# Substitutions in a minibinder against a winged helix-turn-helix regulator

The target is a winged helix-turn-helix transcriptional regulator from a Candidatus Helarchaeota archaeon.

Target sequence: MEELIDPIVLFLKVLADSTRLKIIELLKNTEMTANDIELKLNKSQSTTSQQLSKLIAADILQVRREGVKKFYSIKHPEIFTVLSSVNSYISSRDKEKIEDIASKDIIDTLH

Starting binder sequence: EEELLRDARNELANFYSLLDKYLADLDDEDAEEDLLAQAKFIIGDIEWYGELLEEMPGFSEPVYEAIDSARSSGGLIEEVIEFIEERRAQ

Backbone model:
Amino acid sequence: MEELIDPIVLFLKVLADSTRLKIIELLKNTEMTANDIELKLNKSQSTTSQQLSKLIAADILQVRREGVKKFYSIKHPEIFTVLSSVNSYISSRDKEKIEDIASKDIIDTLH
Amino acid sequence: EEELLRDARNELANFYSLLDKYLADLDDEDAEEDLLAQAKFIIGDIEWYGELLEEMPGFSEPVYEAIDSARSSGGLIEEVIEFIEERRAQ
Repeated sequence: MEELIDPIVLFLKVLADSTRLKIIELLKNTEMTANDIELKLNKSQSTTSQQLSKLIAADILQVRREGVKKFYSIKHPEIFTVLSSVNSYISSRDKEKIEDIASKDIIDTLH
Repeated sequence: EEELLRDARNELANFYSLLDKYLADLDDEDAEEDLLAQAKFIIGDIEWYGELLEEMPGFSEPVYEAIDSARSSGGLIEEVIEFIEERRAQ
């Protein structure tokens, strides 16, 4: 029986990359070819391909093959619930820091 | 098509680059994981490449050569997957 911590660590390692997170966000509610993703991110072909292979291996993305094209999409939309929870945690932490430092006027200016 | 050509060439080049890195240090767990992910990624495409060659005439020679090169590496790629998985089971 696998320990819960080890699968969590492996999953978090996959998410611990800014390019991979951007790919996940790009594919929210849509699908794209590798070339589309490459252009949107302004990254090299090799970099884009390597990040896609890692996301496929982790079951975050899926591929649909049609004719001579491959279309990448989100396999489990639950990934966005996970990311939203992380964002909520970070926001709560940052709100505490802001309350220690500043007035509401500074926060309104930063929007 | 140009995307197919680019994908086939890039996938194979990335595999051999990662294989080289892995063979230089078999205890590098990050290199091992990257290689395994790339190998499985290509295997998923190889069956599709075979279907494309049977069903769709008229590929340009560079596209045909890139697909054929990837398919020809399939045996090695499968052996690499098996080697890594057997090491992990021990």

All structures here are computed, and every verdict on binding comes from a predicted interface score, with nothing measured.

1. Glu11Asp+Gln38Phe is superior to the starting design by the score. On the binder's second helix, Gln38 hydrogen-bonds to target Ser53, whereas the phenylalanine ring lies across Ser49, Gln50 and Ser53 of that target helix. Binder Leu18 also comes to rest against target Gln50. On the first helix, shortening Glu11 to aspartate gives up a salt bridge to target Lys70. Broader packing plausibly outweighs that loss, although this variant cannot separate the two substitutions. Both enter the template, the running best design on which each variant is built.

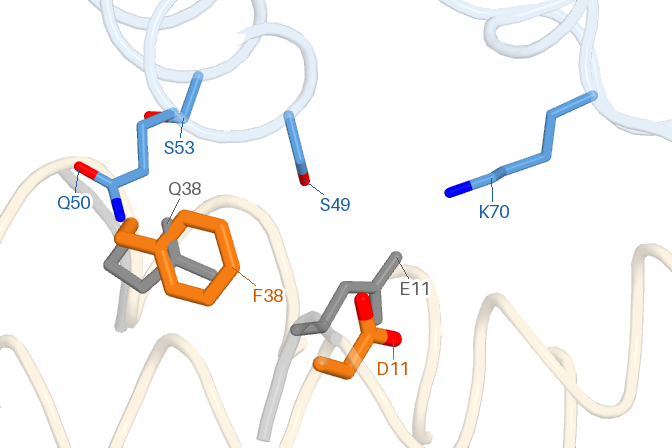
Gln38Phe and Glu11Asp with target Ser49, Gln50, Ser53 and Lys70, showing old side chains in gray, new ones in orange and target residues in blue. Throughout, dashed lines are the polar contacts of just the one model drawn; the text goes by what most predictions agree on, which may be fewer bonds.

2. Gly44Glu comes out about level with the template. Like the glycine, a glutamate at this second-helix position only grazes target Arg65, so the opposite charges yield no salt bridge. Binder Asn14 picks up a hydrogen bond to target Gln45 without evident benefit, and the template stays as it is.

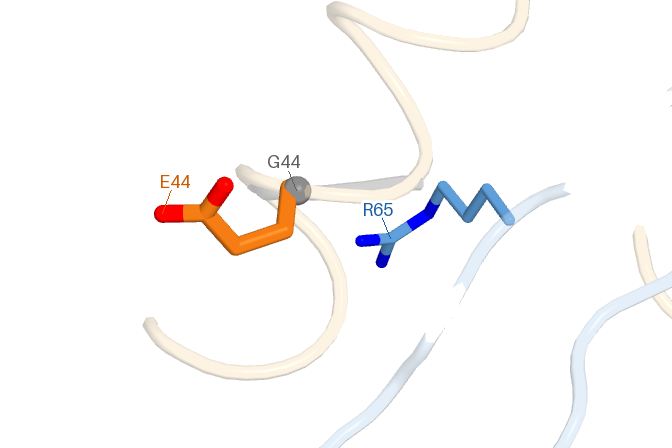
Gly44Glu beside target Arg65.

3. The calculation disfavors Phe41Tyr+Phe59Tyr. In the template, Phe41 on the second helix sits against target Ser53, Ile56 and Tyr72, while Phe59, in a loop, leans on target Val68. The added hydroxyls may be costly to bury against these largely nonpolar surfaces. However, the variant cannot be placed reliably on the target, and either substitution could be responsible. Both phenylalanines stay.

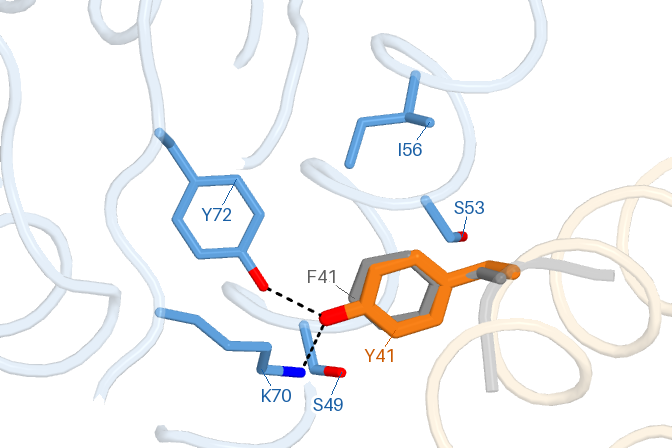
Phe41Tyr with target Ser49, Ser53, Ile56, Lys70 and Tyr72.

4. Asp45Trp is far inferior by the score. Asp45, in the middle of the binder's second helix, forms salt bridges with target Arg65 and Lys70. Tryptophan removes the negative charge and brings a bulky ring to this basic site. With no trustworthy model of the new complex, charge and crowding are both possible causes, and the aspartate is kept.

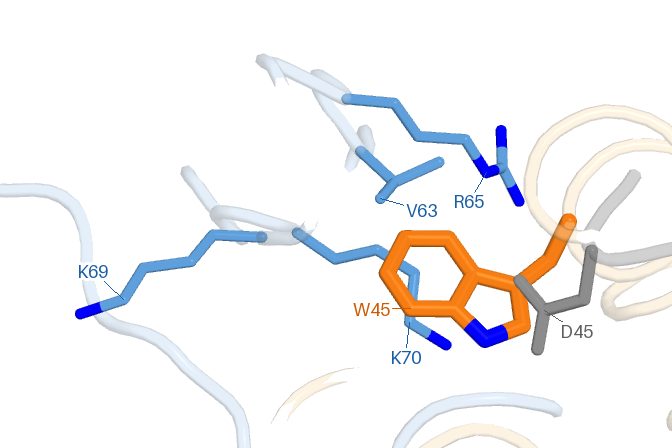
Asp45Trp laid onto the template's pose, with target Val63, Arg65, Lys69 and Lys70.

5. With Phe38Thr, the design is inferior by the score. The small, branched threonine only brushes target Ser53, where the ring covers Ser49, Gln50 and Ser53, and binder Leu18 loses touch with target Gln50. Polar contacts appear elsewhere: binder Asp7 pairs with target Lys70, and binder Asn14 trades packing against target Ser46 for hydrogen bonds to Ser49 and Gln50. These apparently fail to make up for the lost packing, so Phe38 remains.

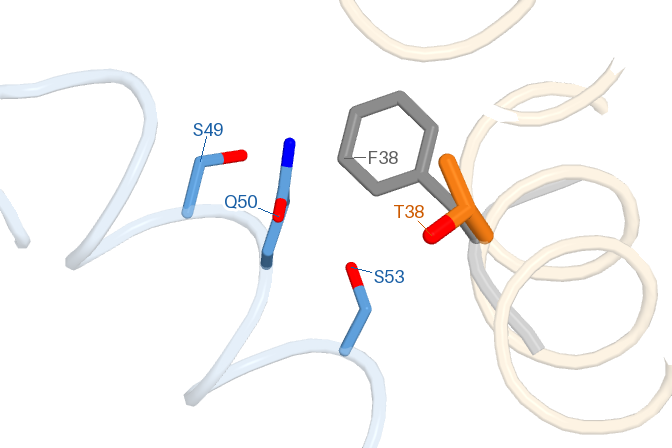
Phe38Thr with target Ser49, Gln50 and Ser53.

6. Leu4Tyr+Phe38Val is strongly disfavored by the calculation. Leu4, early in the binder's first helix, makes a nonpolar contact with target Val68, and tyrosine is larger and more polar. Valine, shaped much like threonine, is probably too short to cover the target helix as Phe38 does. The variant's placement is uncertain and the two effects cannot be disentangled. Neither substitution is retained.

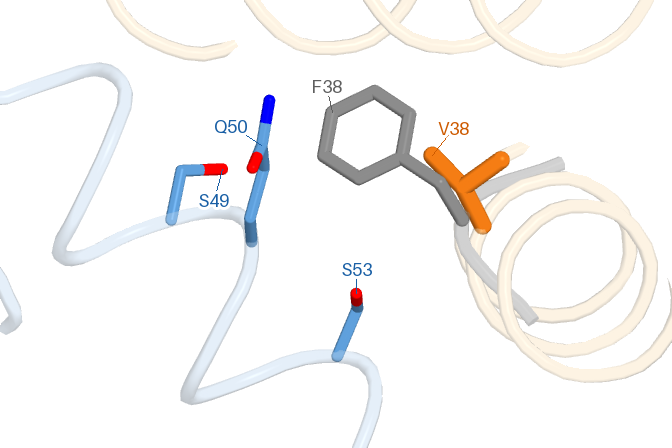
Phe38Val with target Ser49, Gln50 and Ser53.

7. By the score, Asp45Thr is far inferior to the template and is dropped. Threonine is compact and polar, but cannot reproduce the salt bridges to target Arg65 and Lys70. No dependable binding arrangement emerges. Since a small replacement also fares badly, lost charge looks a better explanation than bulk alone.

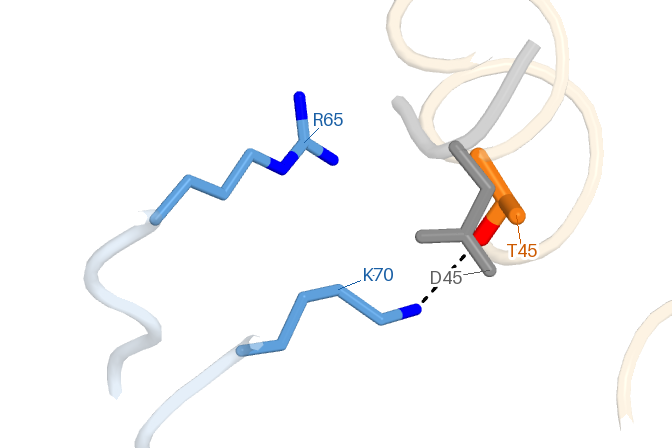
Asp45Thr with target Arg65 and Lys70.

8. Asp7Glu+Phe59Ile is neither favored nor disfavored. On the first helix, Asp7 hardly reaches target Gln45 and Lys70, while the longer glutamate forms a salt bridge with that lysine. In the loop, isoleucine loses the contact Phe59 makes with target Val68. Binder Asp11 also gains a hydrogen bond to target Ser49, and binder Phe41 meets target Leu52. Gains and losses may cancel, and the template is unchanged.

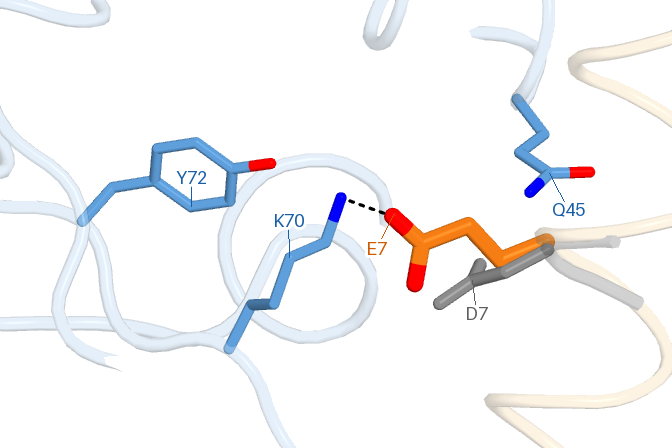
Asp7Glu with target Gln45, Lys70 and Tyr72.

9. Leu52Phe is disfavored by the calculation. Leu52, on the second helix, only skims target Gly67 and Val68, and the ring does settle against Val68. Binder Asp11 and Phe41 gain contacts too. But binder Leu4 loses target Val68, binder Arg6 loses its hydrogen bond to target Asn35, and binder Leu18 leaves target Gln50. The larger side chain seems to win its contact by disturbing the first helix's fit, and leucine stays.

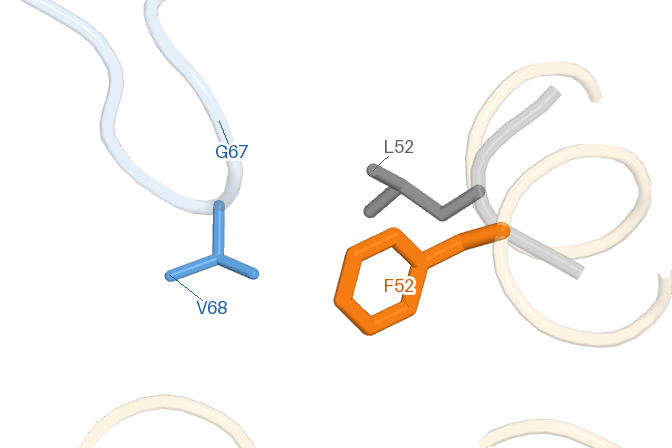
Leu52Phe with target Gly67 and Val68.

10. Asn10Gln is far superior by the score. On the first helix, Asn10 both touches and hydrogen-bonds to target Gln45; glutamine, one methylene longer, keeps only the packing. Nearby, binder Glu3 now rests against target Asn35 and hydrogen-bonds to it, while binder Asp11 takes up a hydrogen bond to target Gln45. The benefit may therefore come from better seating of the whole helix. Gln10 joins the template.

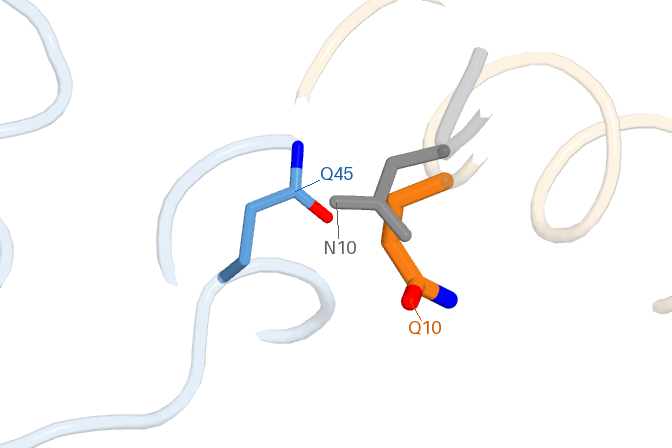
Asn10Gln beside target Gln45.

11. Glu1Arg leaves the score essentially unchanged. The glutamate at the binder's N terminus makes only glancing contact with target Val68, and arginine finds no lasting partner. Reversing a charge this peripheral seems to matter little, and it is not carried forward.

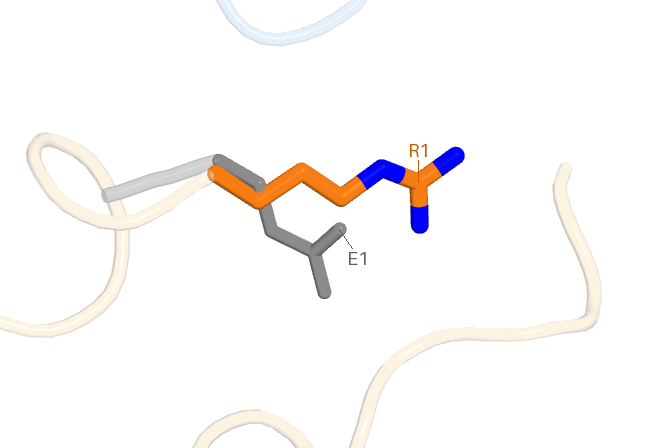
Glu1Arg, with no target residue close enough to be drawn.

12. Phe41Leu proves inferior by the score. In the current template, the ring nestles among target Leu52, Ser53, Ile56 and Tyr72. Leucine keeps only Ser53 of these, adding a backbone hydrogen bond to target Arg65, while binder Ala37 also meets target Ser53. Hydrophobicity alone appears insufficient for a patch that suits a broad, flat ring. Phe41 is retained.

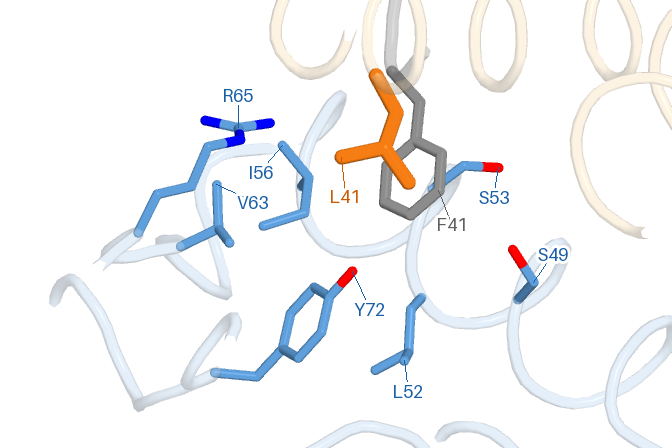
Phe41Leu with target residues including Leu52, Ser53, Ile56, Arg65 and Tyr72.

13. The calculation heavily disfavors Asp45Leu. Leucine resembles aspartate in shape but offers no charge to target Arg65 and Lys70, and the model cannot position the variant with confidence. Aromatic, small polar and aliphatic replacements all do much worse, which points to the carboxylate as the feature that matters. Asp45 stays.

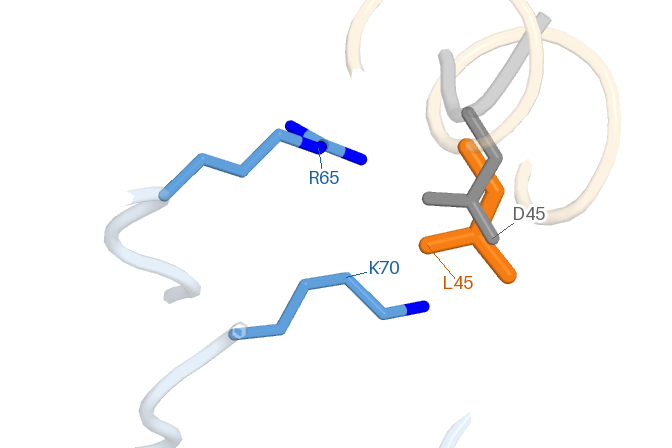
Asp45Leu laid onto the template's pose, with target Arg65 and Lys70.

14. Asn14Asp+Phe59Tyr is far inferior by the score. On the first helix, Asn14 hydrogen-bonds to target Gln45 and Ser46; aspartate, lacking the amide donor, holds only Ser46. Tyr59 scarcely reaches target Val68. The contacts that arrived with Gln10, from binder Glu3 and Asp11 to target Asn35 and Gln45, also vanish. Another negative charge near Asp11 might unsettle this network, but the tyrosine could contribute as well. Neither is kept.

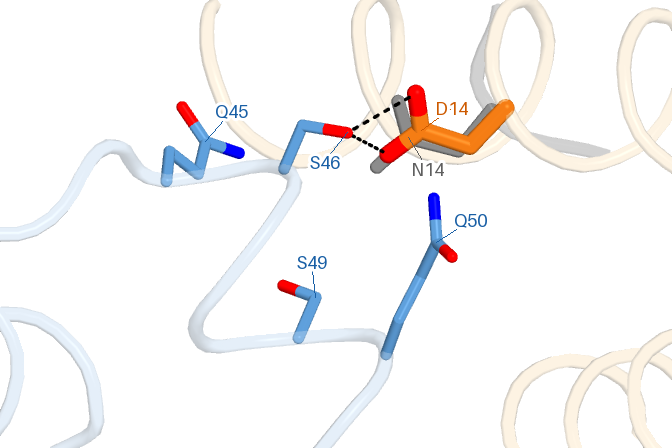
Asn14Asp with target Gln45, Ser46, Ser49 and Gln50.

15. Arg6Gln+Phe38Met roughly ties with the template. On the first helix, glutamine gives up arginine's salt bridge to target Glu38 and hydrogen bond to Asn35, making a backbone hydrogen bond to target Gln45 instead. Methionine retains only target Gln50 of the ring's partners. Binder Gln10 and Asn14 gain contacts around target Ser46 and Gln50, perhaps compensating, although binder Asp11 and Leu18 lose their holds on target Gln45 and Gln50. The template keeps Arg6 and Phe38.

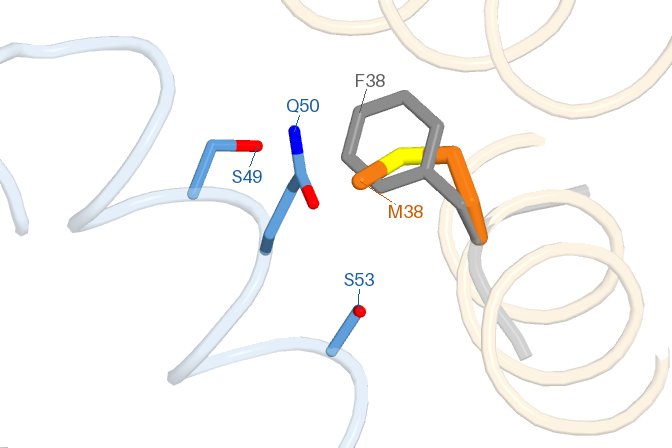
Phe38Met with target Ser49, Gln50 and Ser53.

16. Gly44Ala is favored by the calculation. Both residues merely graze target Arg65, so the contacts do not explain the gain. Alanine may steady the binder's helix next to Asp45. Glutamate also suits helices better than glycine yet brings no gain here, so small size may matter too. Ala44 enters the template.

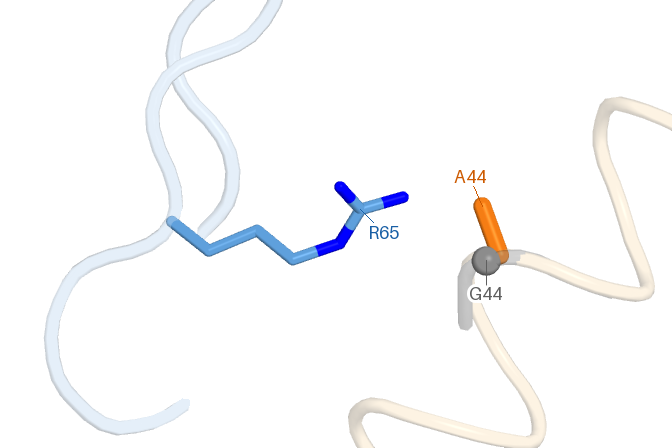
Gly44Ala beside target Arg65.

17. Ile46Glu+Glu61Ala is on a par with the template. These positions lie on the binder's second and third helices, and neither engages the target consistently before or after substitution, which fits the lack of change. The pair is not adopted.

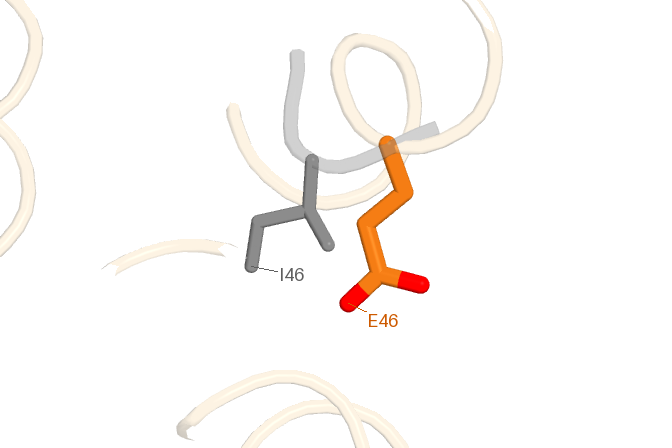
Ile46Glu, with no target residue near enough to be drawn.

The best design overall carries Asn10Gln+Glu11Asp+Gln38Phe+Gly44Ala. It is far superior to the start by the score, and its interface is predicted with confidence.

Final binder sequence: EEELLRDARQDLANFYSLLDKYLADLDDEDAEEDLLAFAKFIIADIEWYGELLEEMPGFSEPVYEAIDSARSSGGLIEEVIEFIEERRAQ

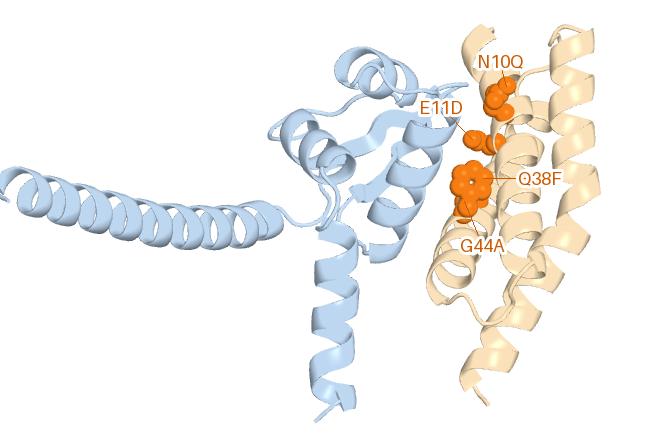
The final complex, with the target pale blue, the binder pale orange and the side chains that differ from the start as orange spheres.

Against this target, the predictions favor a second helix with a carboxylate flanked by large nonpolar side chains. Binder Asp45 pairs with target Arg65 and Lys70. Binder Phe41 covers target Leu52, Ser53 and Tyr72, and binder Phe38 spans target Ser49, Gln50 and Ser53, though methionine is tolerated there alongside Arg6Gln. Alanine is preferred at binder position 44. Binder Trp48, never varied, lies along target Arg65 and Val68 to Lys70, while binder Leu4, Met56 and Phe59 gather around that valine.

On the first helix, the predictions favor a polar network: glutamine at position 10, with Asp11 and Asn14 hydrogen-bonding around target Gln45, Ser46 and Ser49, and binder Glu3 reaching target Asn35. They disfavor uncharged residues at binder position 45, short branched ones at 38, leucine at 41 and phenylalanine at 52. Tyrosine at 4, 41 or 59 and aspartate at 14 also warrant caution, although each appears only in paired substitutions.